# Self-test: a nanobody against a yeast cupin-domain protein

## The target and its site

The target is a (S)-ureidoglycine aminohydrolase cupin domain-containing protein from Saccharomycetales, the order that includes baker's yeast; the chain shown may be one domain of it.

Target sequence: MPLTYKKRSEAYEVTPPQIAPNSFLGDVIASETSKEEQITGGFYKVIPGEPLTYTYGYDELKIVLEVNNGTFTVTDEEGTTVDAKPGDVLYFKKGSTITFKVEGGEDAYAYNFYAGKKYFGQV

The site combines strands and loops. One loop runs from Pro17 to Pro21, and nearby lie Gly26, Asp27, Ala30, Ser31 and Glu32. The strand stretch Leu52 to Thr55 contributes too, as does the tail of the chain, Tyr119 to Val123. Much of this surface is nonpolar, but it also offers exposed backbone groups and the negative charge of Glu32.

The binder is a nanobody, a single antibody domain that reaches its target mainly through three loops, CDR1, CDR2 and CDR3.

Starting binder sequence: QVQLQESGGGLVQAGGSLRLSCAASGSDDEISNAGWYRQAPGKQREFVAISINGNANYAGSVKGRFTISRDNAKNTVYLQMNSLEPEDTAVYYCNVLIGRDYYWGQGTQVTVSA

Here is the predicted structure of the unmutated complex.
């Protein structure tokens, strides 16, 4: 079928697996193509704690869906830092090194959807 | 249908070691991403270790004491737990990505006595 559909209960509302002290990440949907041609989408949740620094092996777009009870900062390897807000869109070039950080109280978090030129399960 | 078999738990004295195993069967696909999580009574399930892209990440409380590894030929992921402390007492769960689905193990009890 040309259209693949994921309900909110199968996507947005599913907590991604934790992959680092401050980070939860999980793919939910991908094109039915070779790994080299896949576009893959998923969700990224970040909480307070040791910040995640990640080097991208692929190009990725991200939209910030929620920032609750805190601040969400995204910093590249040149030191450019943005205070990301719901509705903001971010582009991460293949090869860039990015630090994701949430500051706030115990209940603070940011929640994001991403789509990357990557295969399902690639991190 | 995918099945996960966890093993290696039990009772051990503080300072001791255990090795947990999580073996996948029922699929031609290999484990791609794998992790270990734990839940102590009355607490939320917490992250312990994950193996992604040949790299490992650990919770701060276990870094240097625990090592995640895997044997792709056996489709099995391991957690070597050294220098165990009473605070490590919990039910341990493996979580693996096979194909496009995540699977959780049934849990195995680890109890560390003083």
């Amino acid at each position: 079928m040309p259209l693949t559909y994921k309900k909110r209960s199968e996507a947005y509302e599913v907590t991604p697996p934790q992959i680092a002290p401050n980070s939860f990440l999980g793919d939910v949907i991908a094109s039915e193509t070779s790994k080299e041609e896949q576009i893959t989408g998923g969700f990224y949740k970040v909480i307070p704690g040791e910040p995640l620094t990640y080097t991208y092996g692929y190009d990725e777009l991200k939209i910030v869906l929620e920032v609750n009870n805190g601040t969400f900062t995204v910093t590249d390897e040149e030191g450019t830092t943005v205070d990301a807000k719901p509705g903001d869109v971010l582009y991460f070039k293949k090869g860039s090194t990015i630090t994701f950080k949430v500051e706030g109280g115990e209940d603070a978090y940011a929640y994001n959807f991403y789509a990357g030129k990557k295969y399902f399960g690639q991190v | 249908q995918v099945q996960l078999q966890e093993s290696g738990g039990g009772l051990v004295q503080a300072g001791g070691s255990l090795r947990l195993s999580c073996a996948a069967s029922g699929s031609d696909d290999e484990i791609s991403n794998a992790g270990w999580y734990r839940q102590a009574p009355g607490k939320q399930r917490e992250f312990v270790a994950i193996s992604i892209n040949g790299n490992a990440n650990y919770a701060g409380s276990v870094k240097g004491r625990f090592t995640i590894s895997r044997d792709n030929a056996k489709n099995t992921v391991y957690l070597q737990m050294n220098s165990l402390e009473p605070e490590d007492t919990a039910v341990y769960y493996c979580n693996v990505l096979i194909g496009r689905d995540y699977y959780w193990g049934q849990g195995t009890q680890v109890t560390v006595s003083a």

Residues are numbered sequentially along each chain, not by an antibody scheme. In the starting model, the binder's Asn33 in CDR1 hydrogen-bonds to the backbone of the target's Gly121. In CDR2, Ile50 and Ile52 pack on Ile19, Ile52 and Asn53 meet Val123, and Asn57 bonds to the backbone of Ile19. In CDR3, Leu97 packs on Phe120, Arg100 engages Ala30, Ser31, Glu32 and Phe120, and Tyr102 covers Pro17. Framework residues Tyr37 and Phe47 rest along the Pro17 to Pro21 loop.

The structures are computed, not measured, and every verdict on binding is a forecast read from a modelled interface. The incumbent is the best design so far, and each new design is compared with it.

## The CDR3 tip and the middle of CDR2

Is binding predicted to be impaired by Tyr102Ser, near the end of CDR3?

Yes, severely impaired, so the incumbent stays. Tyr102 packs on the target's Pro17, whereas the model cannot place Ser102 with any certainty. A likely reason is size: serine is small and polar, and offers little to cover a proline.

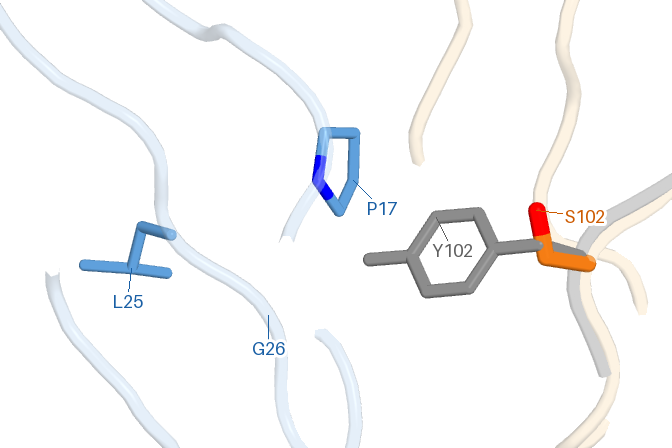
Close-up of Tyr102Ser laid onto the earlier design's pose, with the old side chain gray, the new one orange and the target's Pro17, Leu25 and Gly26 blue. Here and below, any dashes link polar atoms that lie close in one sampled model; a bond that most other predictions lack is treated as absent in the text.

So if I introduce Asn53Thr + Gly99Tyr, one mutation in CDR2 and one in CDR3, does predicted binding go down?

No, it goes up, and by a large margin; this design becomes the incumbent. Thr53 keeps the side-chain hydrogen bond to the backbone of the target's Val123 but gives up the packing Asn53 had there. Tyr99 brushes Glu32 and Phe120, where Gly99 only brushed Phe120. These modest changes do not explain so large a gain, and the pair cannot be separated here.

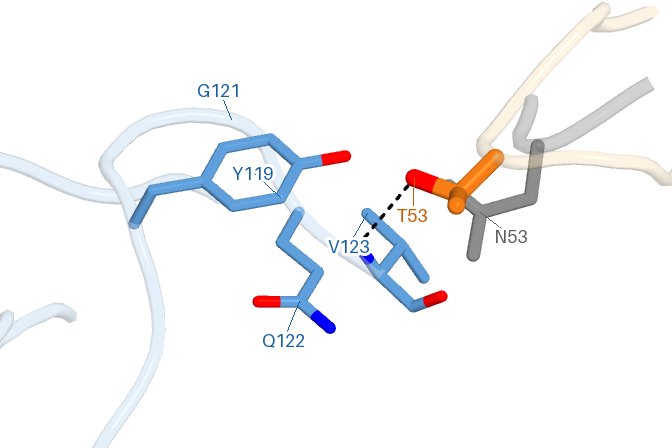
Close-up of Asn53Thr with the target's Tyr119, Gly121, Gln122 and Val123.

Is this binder predicted to be a worse binder after Ile52Phe + Asn57His + Tyr99Gly than the incumbent is?

No, it binds about the same, and the incumbent stays. In CDR2, Ile52 packs on the target's Val123, and Phe52 adds Ile19. His57 keeps Asn57's hydrogen bond to the backbone of Ile19 and packs on that residue as well. In CDR3, Gly99 loses Tyr99's light touch on Glu32. The added contacts bring no predicted gain, and the contacts do not say why.

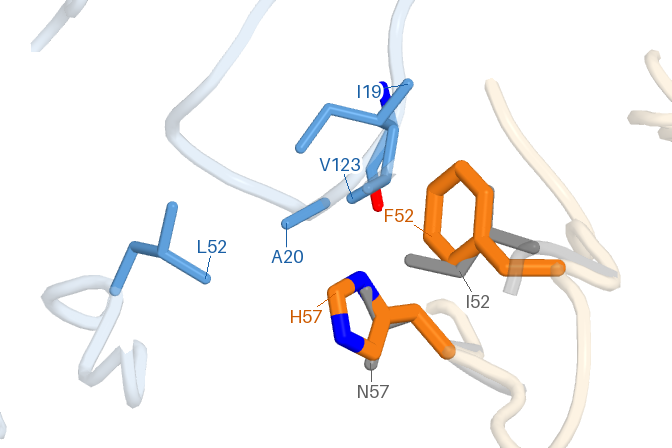
Close-up of Asn57His and Ile52Phe with the target's Ile19, Ala20, Leu52 and Val123.

If you can, please tell me: with the Arg100Trp + Tyr102Arg variant, both changes in CDR3, does the binder become less sticky toward the target?

Yes, far less sticky by prediction, and the incumbent stays. Arg100 hydrogen-bonds to the backbone of the target's Ala30 and Ser31, forms a salt bridge with Glu32, and packs on Ala30 and Phe120. Trp100 keeps only the packing. Arg102 still packs on Pro17, as Tyr102 does. The probable weak point is position 100, since tryptophan has no positive charge to pair with Glu32, but the two mutations are not tested apart.

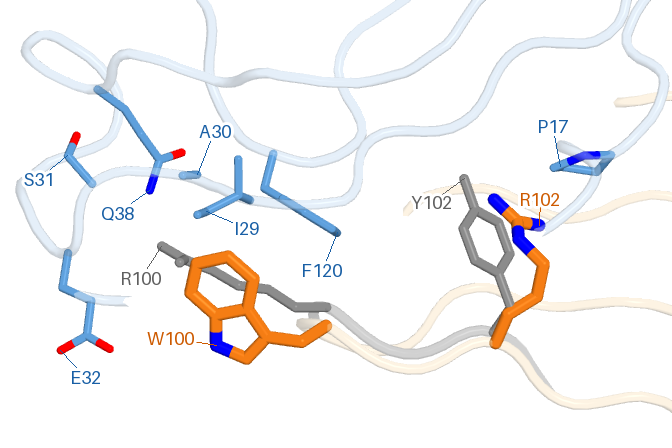
Close-up of Arg100Trp and Tyr102Arg with the target's Pro17, Ile29, Ala30, Ser31, Glu32, Gln38 and Phe120.

## CDR2 position 52 and its CDR3 neighbours

Does Ile52Leu, in the middle of CDR2, sacrifice predicted binding strength?

No, strength improves, and this design becomes the incumbent. Ile52 packs on the target's Val123; Leu52 packs on both Val123 and Ile19. Nearby, the binder's Gly54 gains a backbone-to-backbone hydrogen bond with Val123, and Asn57 now packs on Ala20. Leucine is as nonpolar as isoleucine but branches differently, which may let it reach both target side chains.

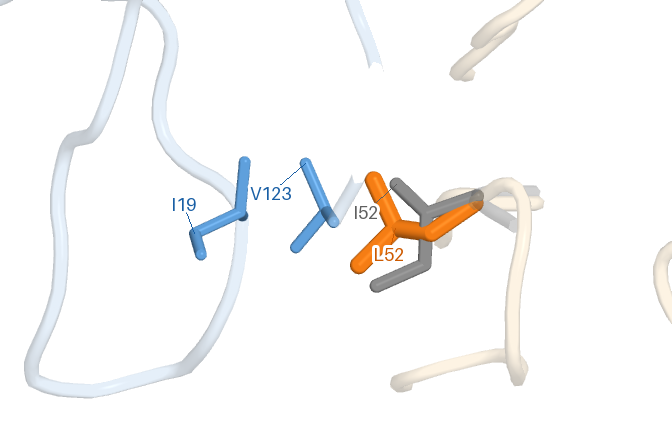
Close-up of Ile52Leu with the target's Ile19 and Val123.

With Leu97Tyr + Tyr99Ile, both in CDR3, is binding to the target tightened or loosened?

Loosened, by the look of it, and the predicted loss is large; the incumbent stays. Leu97 packs on the target's Phe120, while Tyr97 packs on Gly121 instead. Ile99 still brushes Phe120 but no longer Glu32. The binder's Ser32 gains packing on Gly121, while its Thr53 loses packing on Gln122. Tyrosine is larger and more polar than leucine, which may cost the nonpolar contact with Phe120, though position 99 changes too.

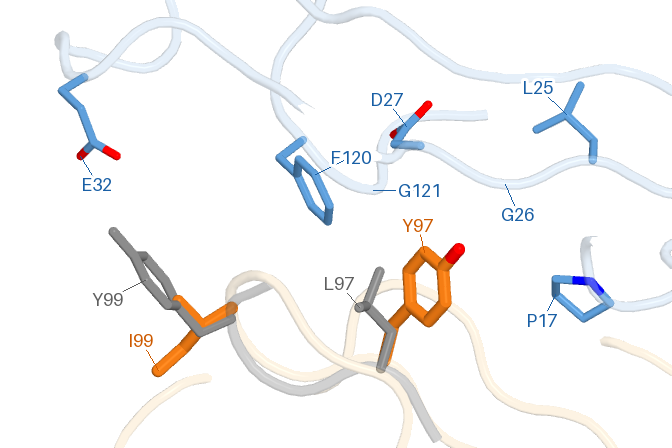
Close-up of Leu97Tyr and Tyr99Ile with the target's Pro17, Leu25, Gly26, Asp27, Glu32, Phe120 and Gly121.

Is binding predicted to be impaired by Asn55Gln + Tyr102Asp, the first in CDR2 and the second in CDR3?

Yes, badly impaired, and the incumbent stays. Asn55 has no lasting contact, whereas Gln55 hydrogen-bonds to the backbone of the target's Thr53 and packs on its Tyr54. Phe47 also gains packing on Pro21. Against that, Asp102 loses the packing on Pro17, and Arg100 loses its bond to the backbone of Ala30. A small, charged aspartate is probably a poor cover for proline, and the new contacts at 55 do not make up the difference.

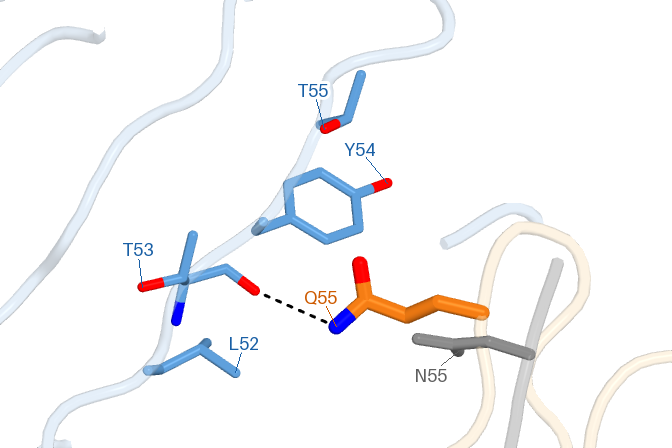
Close-up of Asn55Gln with the target's Leu52, Thr53, Tyr54 and Thr55.

So if I introduce Leu52His + Leu97Pro, in CDR2 and CDR3, does predicted binding go down?

Yes, it drops a long way, and the incumbent stays. His52 keeps the packing on the target's Val123 but loses Ile19. Pro97 still packs on Phe120 and adds Gly121. Elsewhere, the binder's Ser32 gains packing and a hydrogen bond with Tyr119, and Arg100 packs on Glu32. But Arg100 loses its bond to the backbone of Ser31, Thr53 its packing on Gln122, and Gly54 its backbone bond with Val123. Histidine is more polar than leucine, so it may suit the nonpolar patch less well; the share owed to Leu97Pro is unknown.

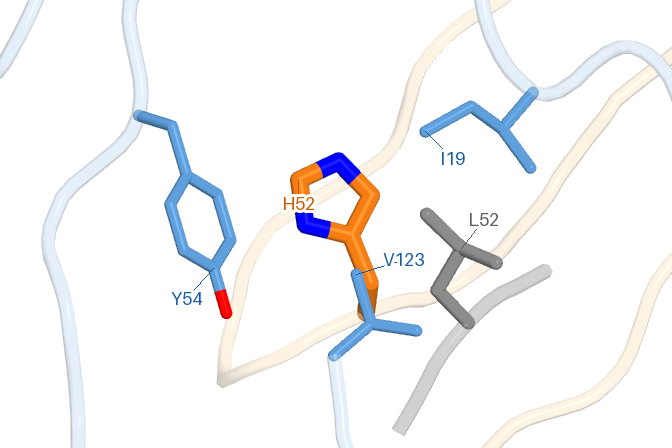
Close-up of Leu52His with the target's Ile19, Tyr54 and Val123.

Is this binder predicted to be a worse binder after Leu52Trp + Arg100Thr + Tyr102Asp than the incumbent is?

Yes, it binds much worse, and the incumbent stays. Leu52 packs on the target's Ile19 and Val123, Arg100 holds Ala30, Ser31, Glu32 and Phe120, and Tyr102 packs on Pro17. None of the three replacements is placed reliably, so their new contacts cannot be read. Threonine is short and uncharged, so it probably cannot stand in for arginine, but three mutations share this result.

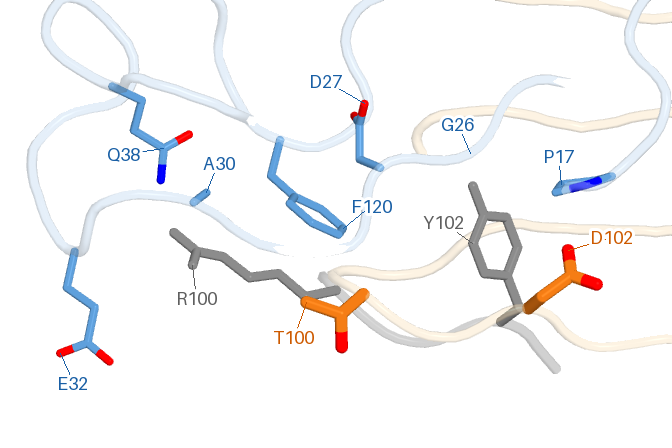
Close-up of Arg100Thr and Tyr102Asp with the target's Pro17, Gly26, Asp27, Ala30, Glu32, Gln38 and Phe120.

If you can, please tell me: with the Leu52Ile + Thr53Ala + Arg100His variant, two changes in CDR2 and one in CDR3, does the binder become less sticky toward the target?

Yes, much less sticky by prediction, and the incumbent stays. Ile52 still packs on the target's Ile19 and Val123. Ala53 loses both the packing on Gln122 and the hydrogen bond to the backbone of Val123, and Gly54's backbone bond with Val123 goes as well. His100 keeps Phe120 but loses Ala30, Ser31 and the salt bridge with Glu32. Alanine's side chain cannot hydrogen-bond, which accounts for one lost contact; how the damage divides is not known.

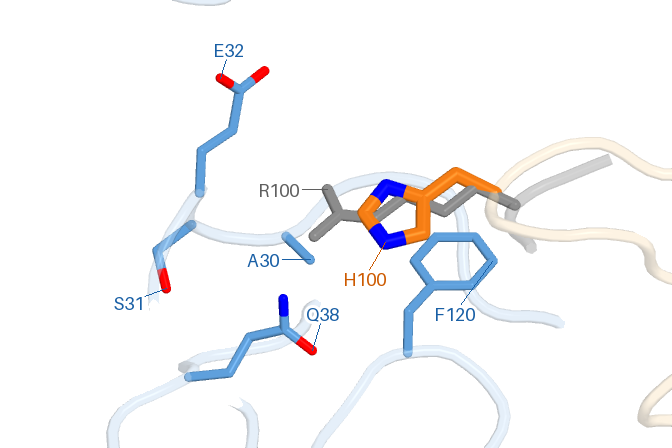
Close-up of Arg100His with the target's Ala30, Ser31, Glu32, Gln38 and Phe120.

## CDR1 alongside CDR2 and CDR3

Does Asn33Leu + Leu97Trp, in CDR1 and CDR3, sacrifice predicted binding strength?

Yes, a great deal of strength is sacrificed, and the incumbent stays. Leu33 swaps Asn33's hydrogen bond to the backbone of the target's Gly121 for packing on Gly121 and Val123. Trp97 spreads over Leu25, Gly26, Asp27, Phe120 and Gly121, and the binder's Ser32 gains contacts with Tyr119, Phe120 and Gly121. Yet in CDR2, Leu52 loses Ile19, Thr53 loses Gln122, and Gly54 loses its backbone bond with Val123. Tryptophan's bulk may disturb the fit of its neighbours, though Asn33Leu could contribute as well.

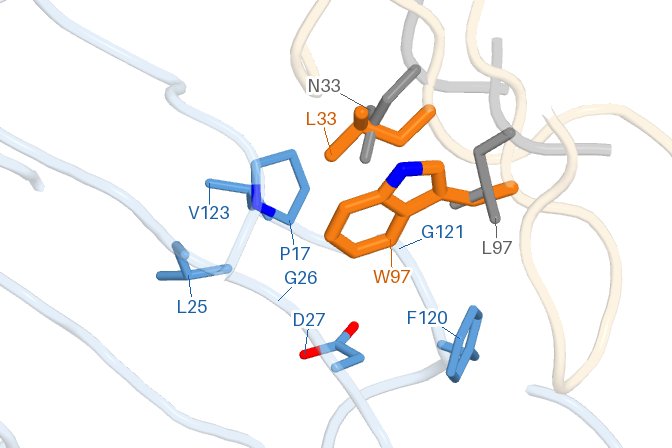
Close-up of Leu97Trp and Asn33Leu with the target's Pro17, Leu25, Gly26, Asp27, Phe120, Gly121 and Val123.

With Ser32Ile + Gly54Ser + Asn55Gln, one mutation in CDR1 and two in CDR2, is binding to the target tightened or loosened?

Tightened, by the look of it: the prediction improves plainly, and this design becomes the incumbent. Ser32 has no lasting contact, while Ile32 packs on the target's Gly121. Ser54 keeps Gly54's backbone bond with Val123 and adds a side-chain hydrogen bond to that residue's backbone. Gln55 lightly touches the target's Leu52 to Thr55, and the binder's Thr53 now also packs on Tyr119. Serine brings a hydroxyl that glycine lacks, which fits the added bond, but the three mutations share the credit.

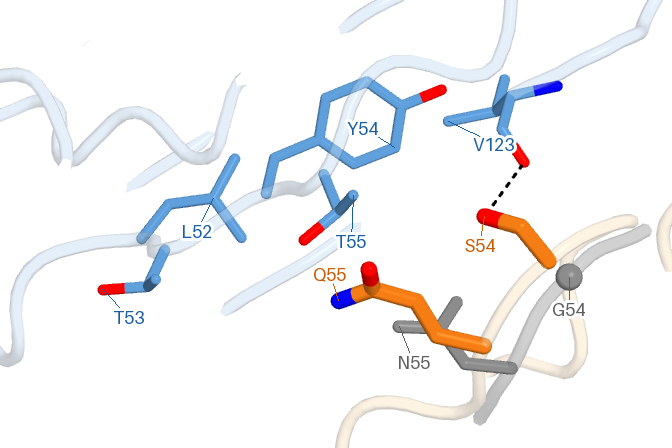
Close-up of Gly54Ser and Asn55Gln with the target's Leu52, Thr53, Tyr54, Thr55 and Val123.

Is binding predicted to be impaired by Ser54Thr + Tyr58Thr + Leu97Gln, two mutations in CDR2 and one in CDR3?

Yes, plainly impaired, and the incumbent stays. Thr54 keeps both hydrogen bonds with the target's Val123 and even packs on it. Thr58 loses Tyr58's faint touch on Pro21. Gln97 only skims Phe120 and Gly121, where Leu97 packs on Phe120. Arg100 also loses its bonds to the backbone of Ala30 and Ser31, and Thr53 its packing on Tyr119. Polar glutamine is probably a weaker partner for Phe120 than leucine, though the mutations are not separated.

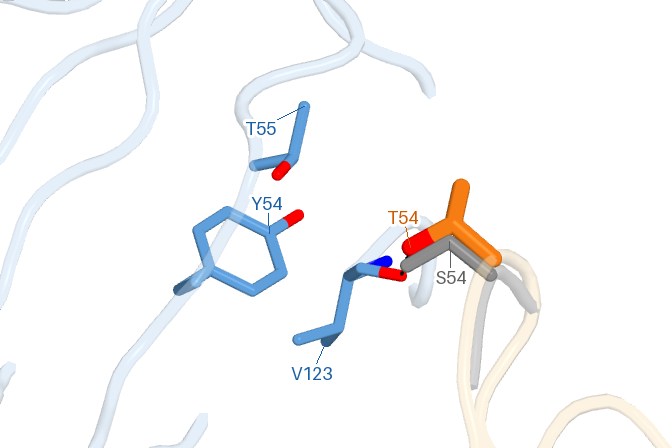
Close-up of Ser54Thr with the target's Tyr54, Thr55 and Val123.

So if I introduce Asn33Asp + Arg100Lys, in CDR1 and CDR3, does predicted binding go down?

Yes, it drops plainly, and the incumbent stays. Asp33 loses the hydrogen bond to the backbone of the target's Gly121 and merely skims Gly121 and Val123. In the incumbent, Arg100 bonds to the backbone of Ala30 and Ser31 and packs on Ala30 and Phe120; Lys100 keeps only Phe120. Lysine is also positively charged, so charge alone is probably not enough at 100, although Asn33Asp may account for part of the loss.

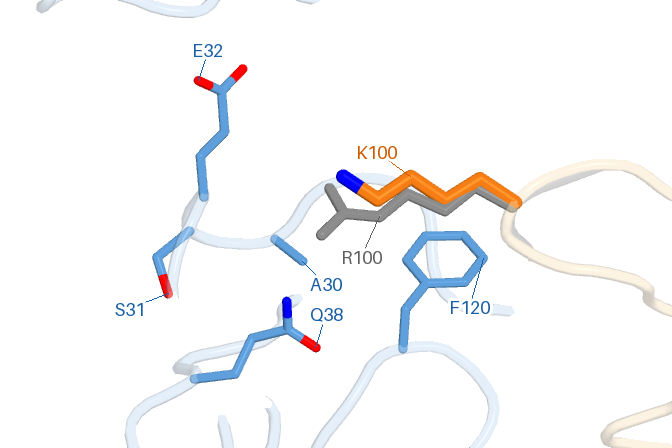
Close-up of Arg100Lys with the target's Ala30, Ser31, Glu32, Gln38 and Phe120.

## Along CDR3, then back to CDR1 and CDR2

Is this binder predicted to be a worse binder after Tyr99Ser, in CDR3, than the incumbent is?

No, it binds about the same, and the incumbent stays. Tyr99 and Ser99 both do no more than brush the target's Phe120, so there is little contact to lose. This hints that Asn53Thr, more than Gly99Tyr, lay behind the early gain they shared, though Asn53Thr is never tested alone.

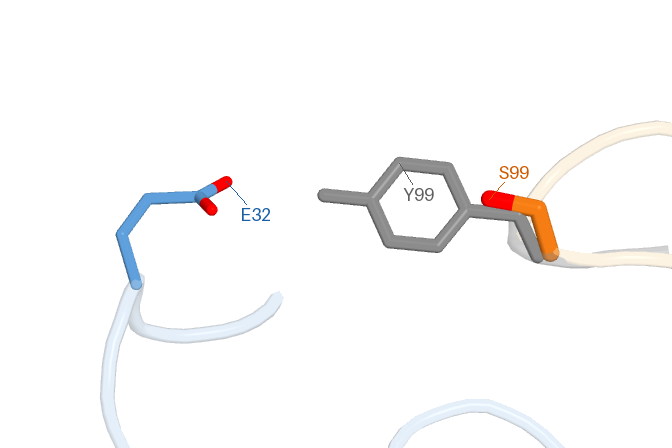
Close-up of Tyr99Ser with the target's Glu32.

If you can, please tell me: with the Tyr102Leu variant, near the end of CDR3, does the binder become less sticky toward the target?

No, it is predicted to be equally sticky, and the incumbent stays. Leu102 packs on the target's Pro17 just as Tyr102 does. Leucine is nonpolar and fairly large but has no ring, so an aromatic side chain does not seem to be required here.

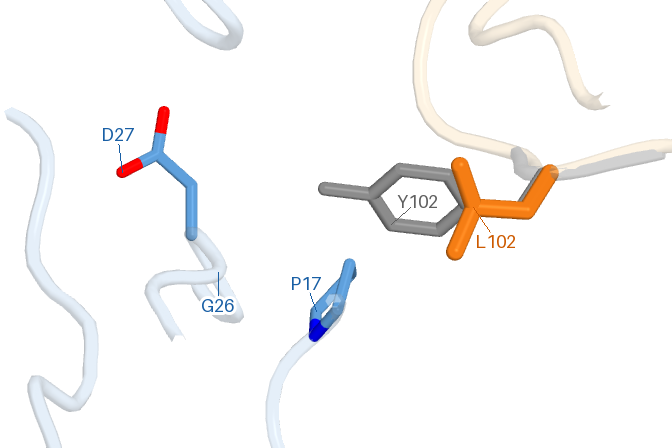
Close-up of Tyr102Leu with the target's Pro17, Gly26 and Asp27.

Does Ile32Leu + Thr53Trp, in CDR1 and CDR2, sacrifice predicted binding strength?

Yes, much of it is sacrificed, and the incumbent stays. Leu32 trades Ile32's packing on the target's Gly121 for a glancing touch on Phe120. Trp53 packs on Tyr119, Gly121 and Gln122 but loses Thr53's hydrogen bond to the backbone of Val123, and Ser54's backbone bond with Val123 disappears too. Tryptophan is far bulkier than threonine and may crowd this spot, but Ile32Leu could share the blame.

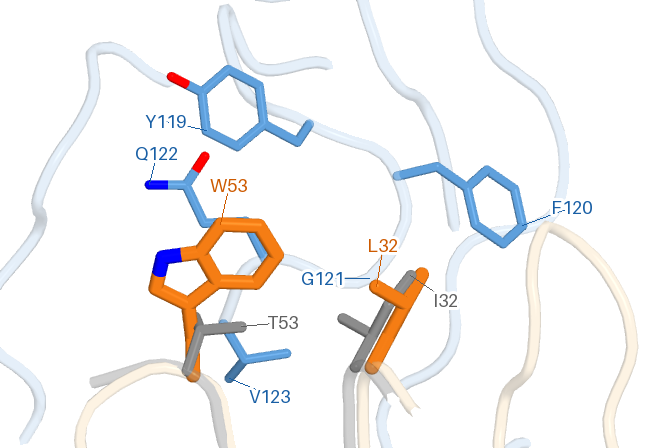
Close-up of Thr53Trp and Ile32Leu with the target's Tyr119, Phe120, Gly121, Gln122 and Val123.

## The best design as a whole

Which design comes out on top? It is the one that added Ser32Ile + Gly54Ser + Asn55Gln to the earlier Asn53Thr + Gly99Tyr and Ile52Leu. It is predicted to bind far better than the starting design, and its interface is modelled with confidence.

Final binder sequence: QVQLQESGGGLVQAGGSLRLSCAASGSDDEIINAGWYRQAPGKQREFVAISLTSQANYAGSVKGRFTISRDNAKNTVYLQMNSLEPEDTAVYYCNVLIYRDYYWGQGTQVTVSA

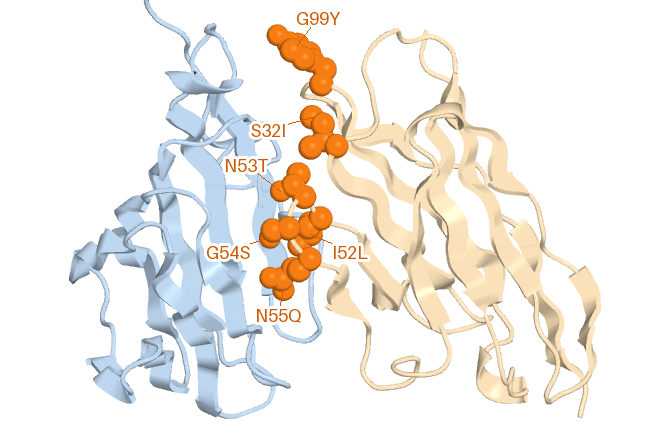
The whole final complex, with the target pale blue, the binder pale orange, and the side chains that differ from the start shown as orange spheres.

## What this target wants from a binder

What do the predictions favor at the target's tail? They favor a CDR2 that holds Val123 by hydrogen bonds while packing beside it. Leucine at 52 is the best residue tried, and its advantage over isoleucine is shown by a single mutation. Threonine at 53 suits the spot; alanine and tryptophan there both lose the bond to Val123, in designs that fall far behind. Serine at 54 adds a bond, and threonine keeps it, but neither is tested alone. In CDR1, Asn33 bonds to Gly121, and both designs that replace it do worse, each with a second change in CDR3.

What suits the rest of the site? Position 97 faces Phe120, and leucine is the safest choice: tyrosine, proline, tryptophan and glutamine all appear in weaker designs, though always with other mutations. Arginine at 100 looks valuable for its bonds to the backbone of Ala30 and Ser31. Tryptophan, threonine, histidine and lysine all come with losses, again never alone. The salt bridge with Glu32 is absent from the final model, so it may matter less than those bonds. Position 102 needs a sizeable side chain over Pro17: tyrosine and leucine serve equally, while serine alone is costly. Position 99 appears free to vary.

What should be avoided? The predictions advise against small or acidic residues over Pro17, and against counting contacts as proof of progress, since Trp97 gains several in a much weaker design. Tyr37, Phe47, Ile50 and Lys63, which forms a salt bridge with Glu50 in the final model, are never varied, so their importance remains an open question.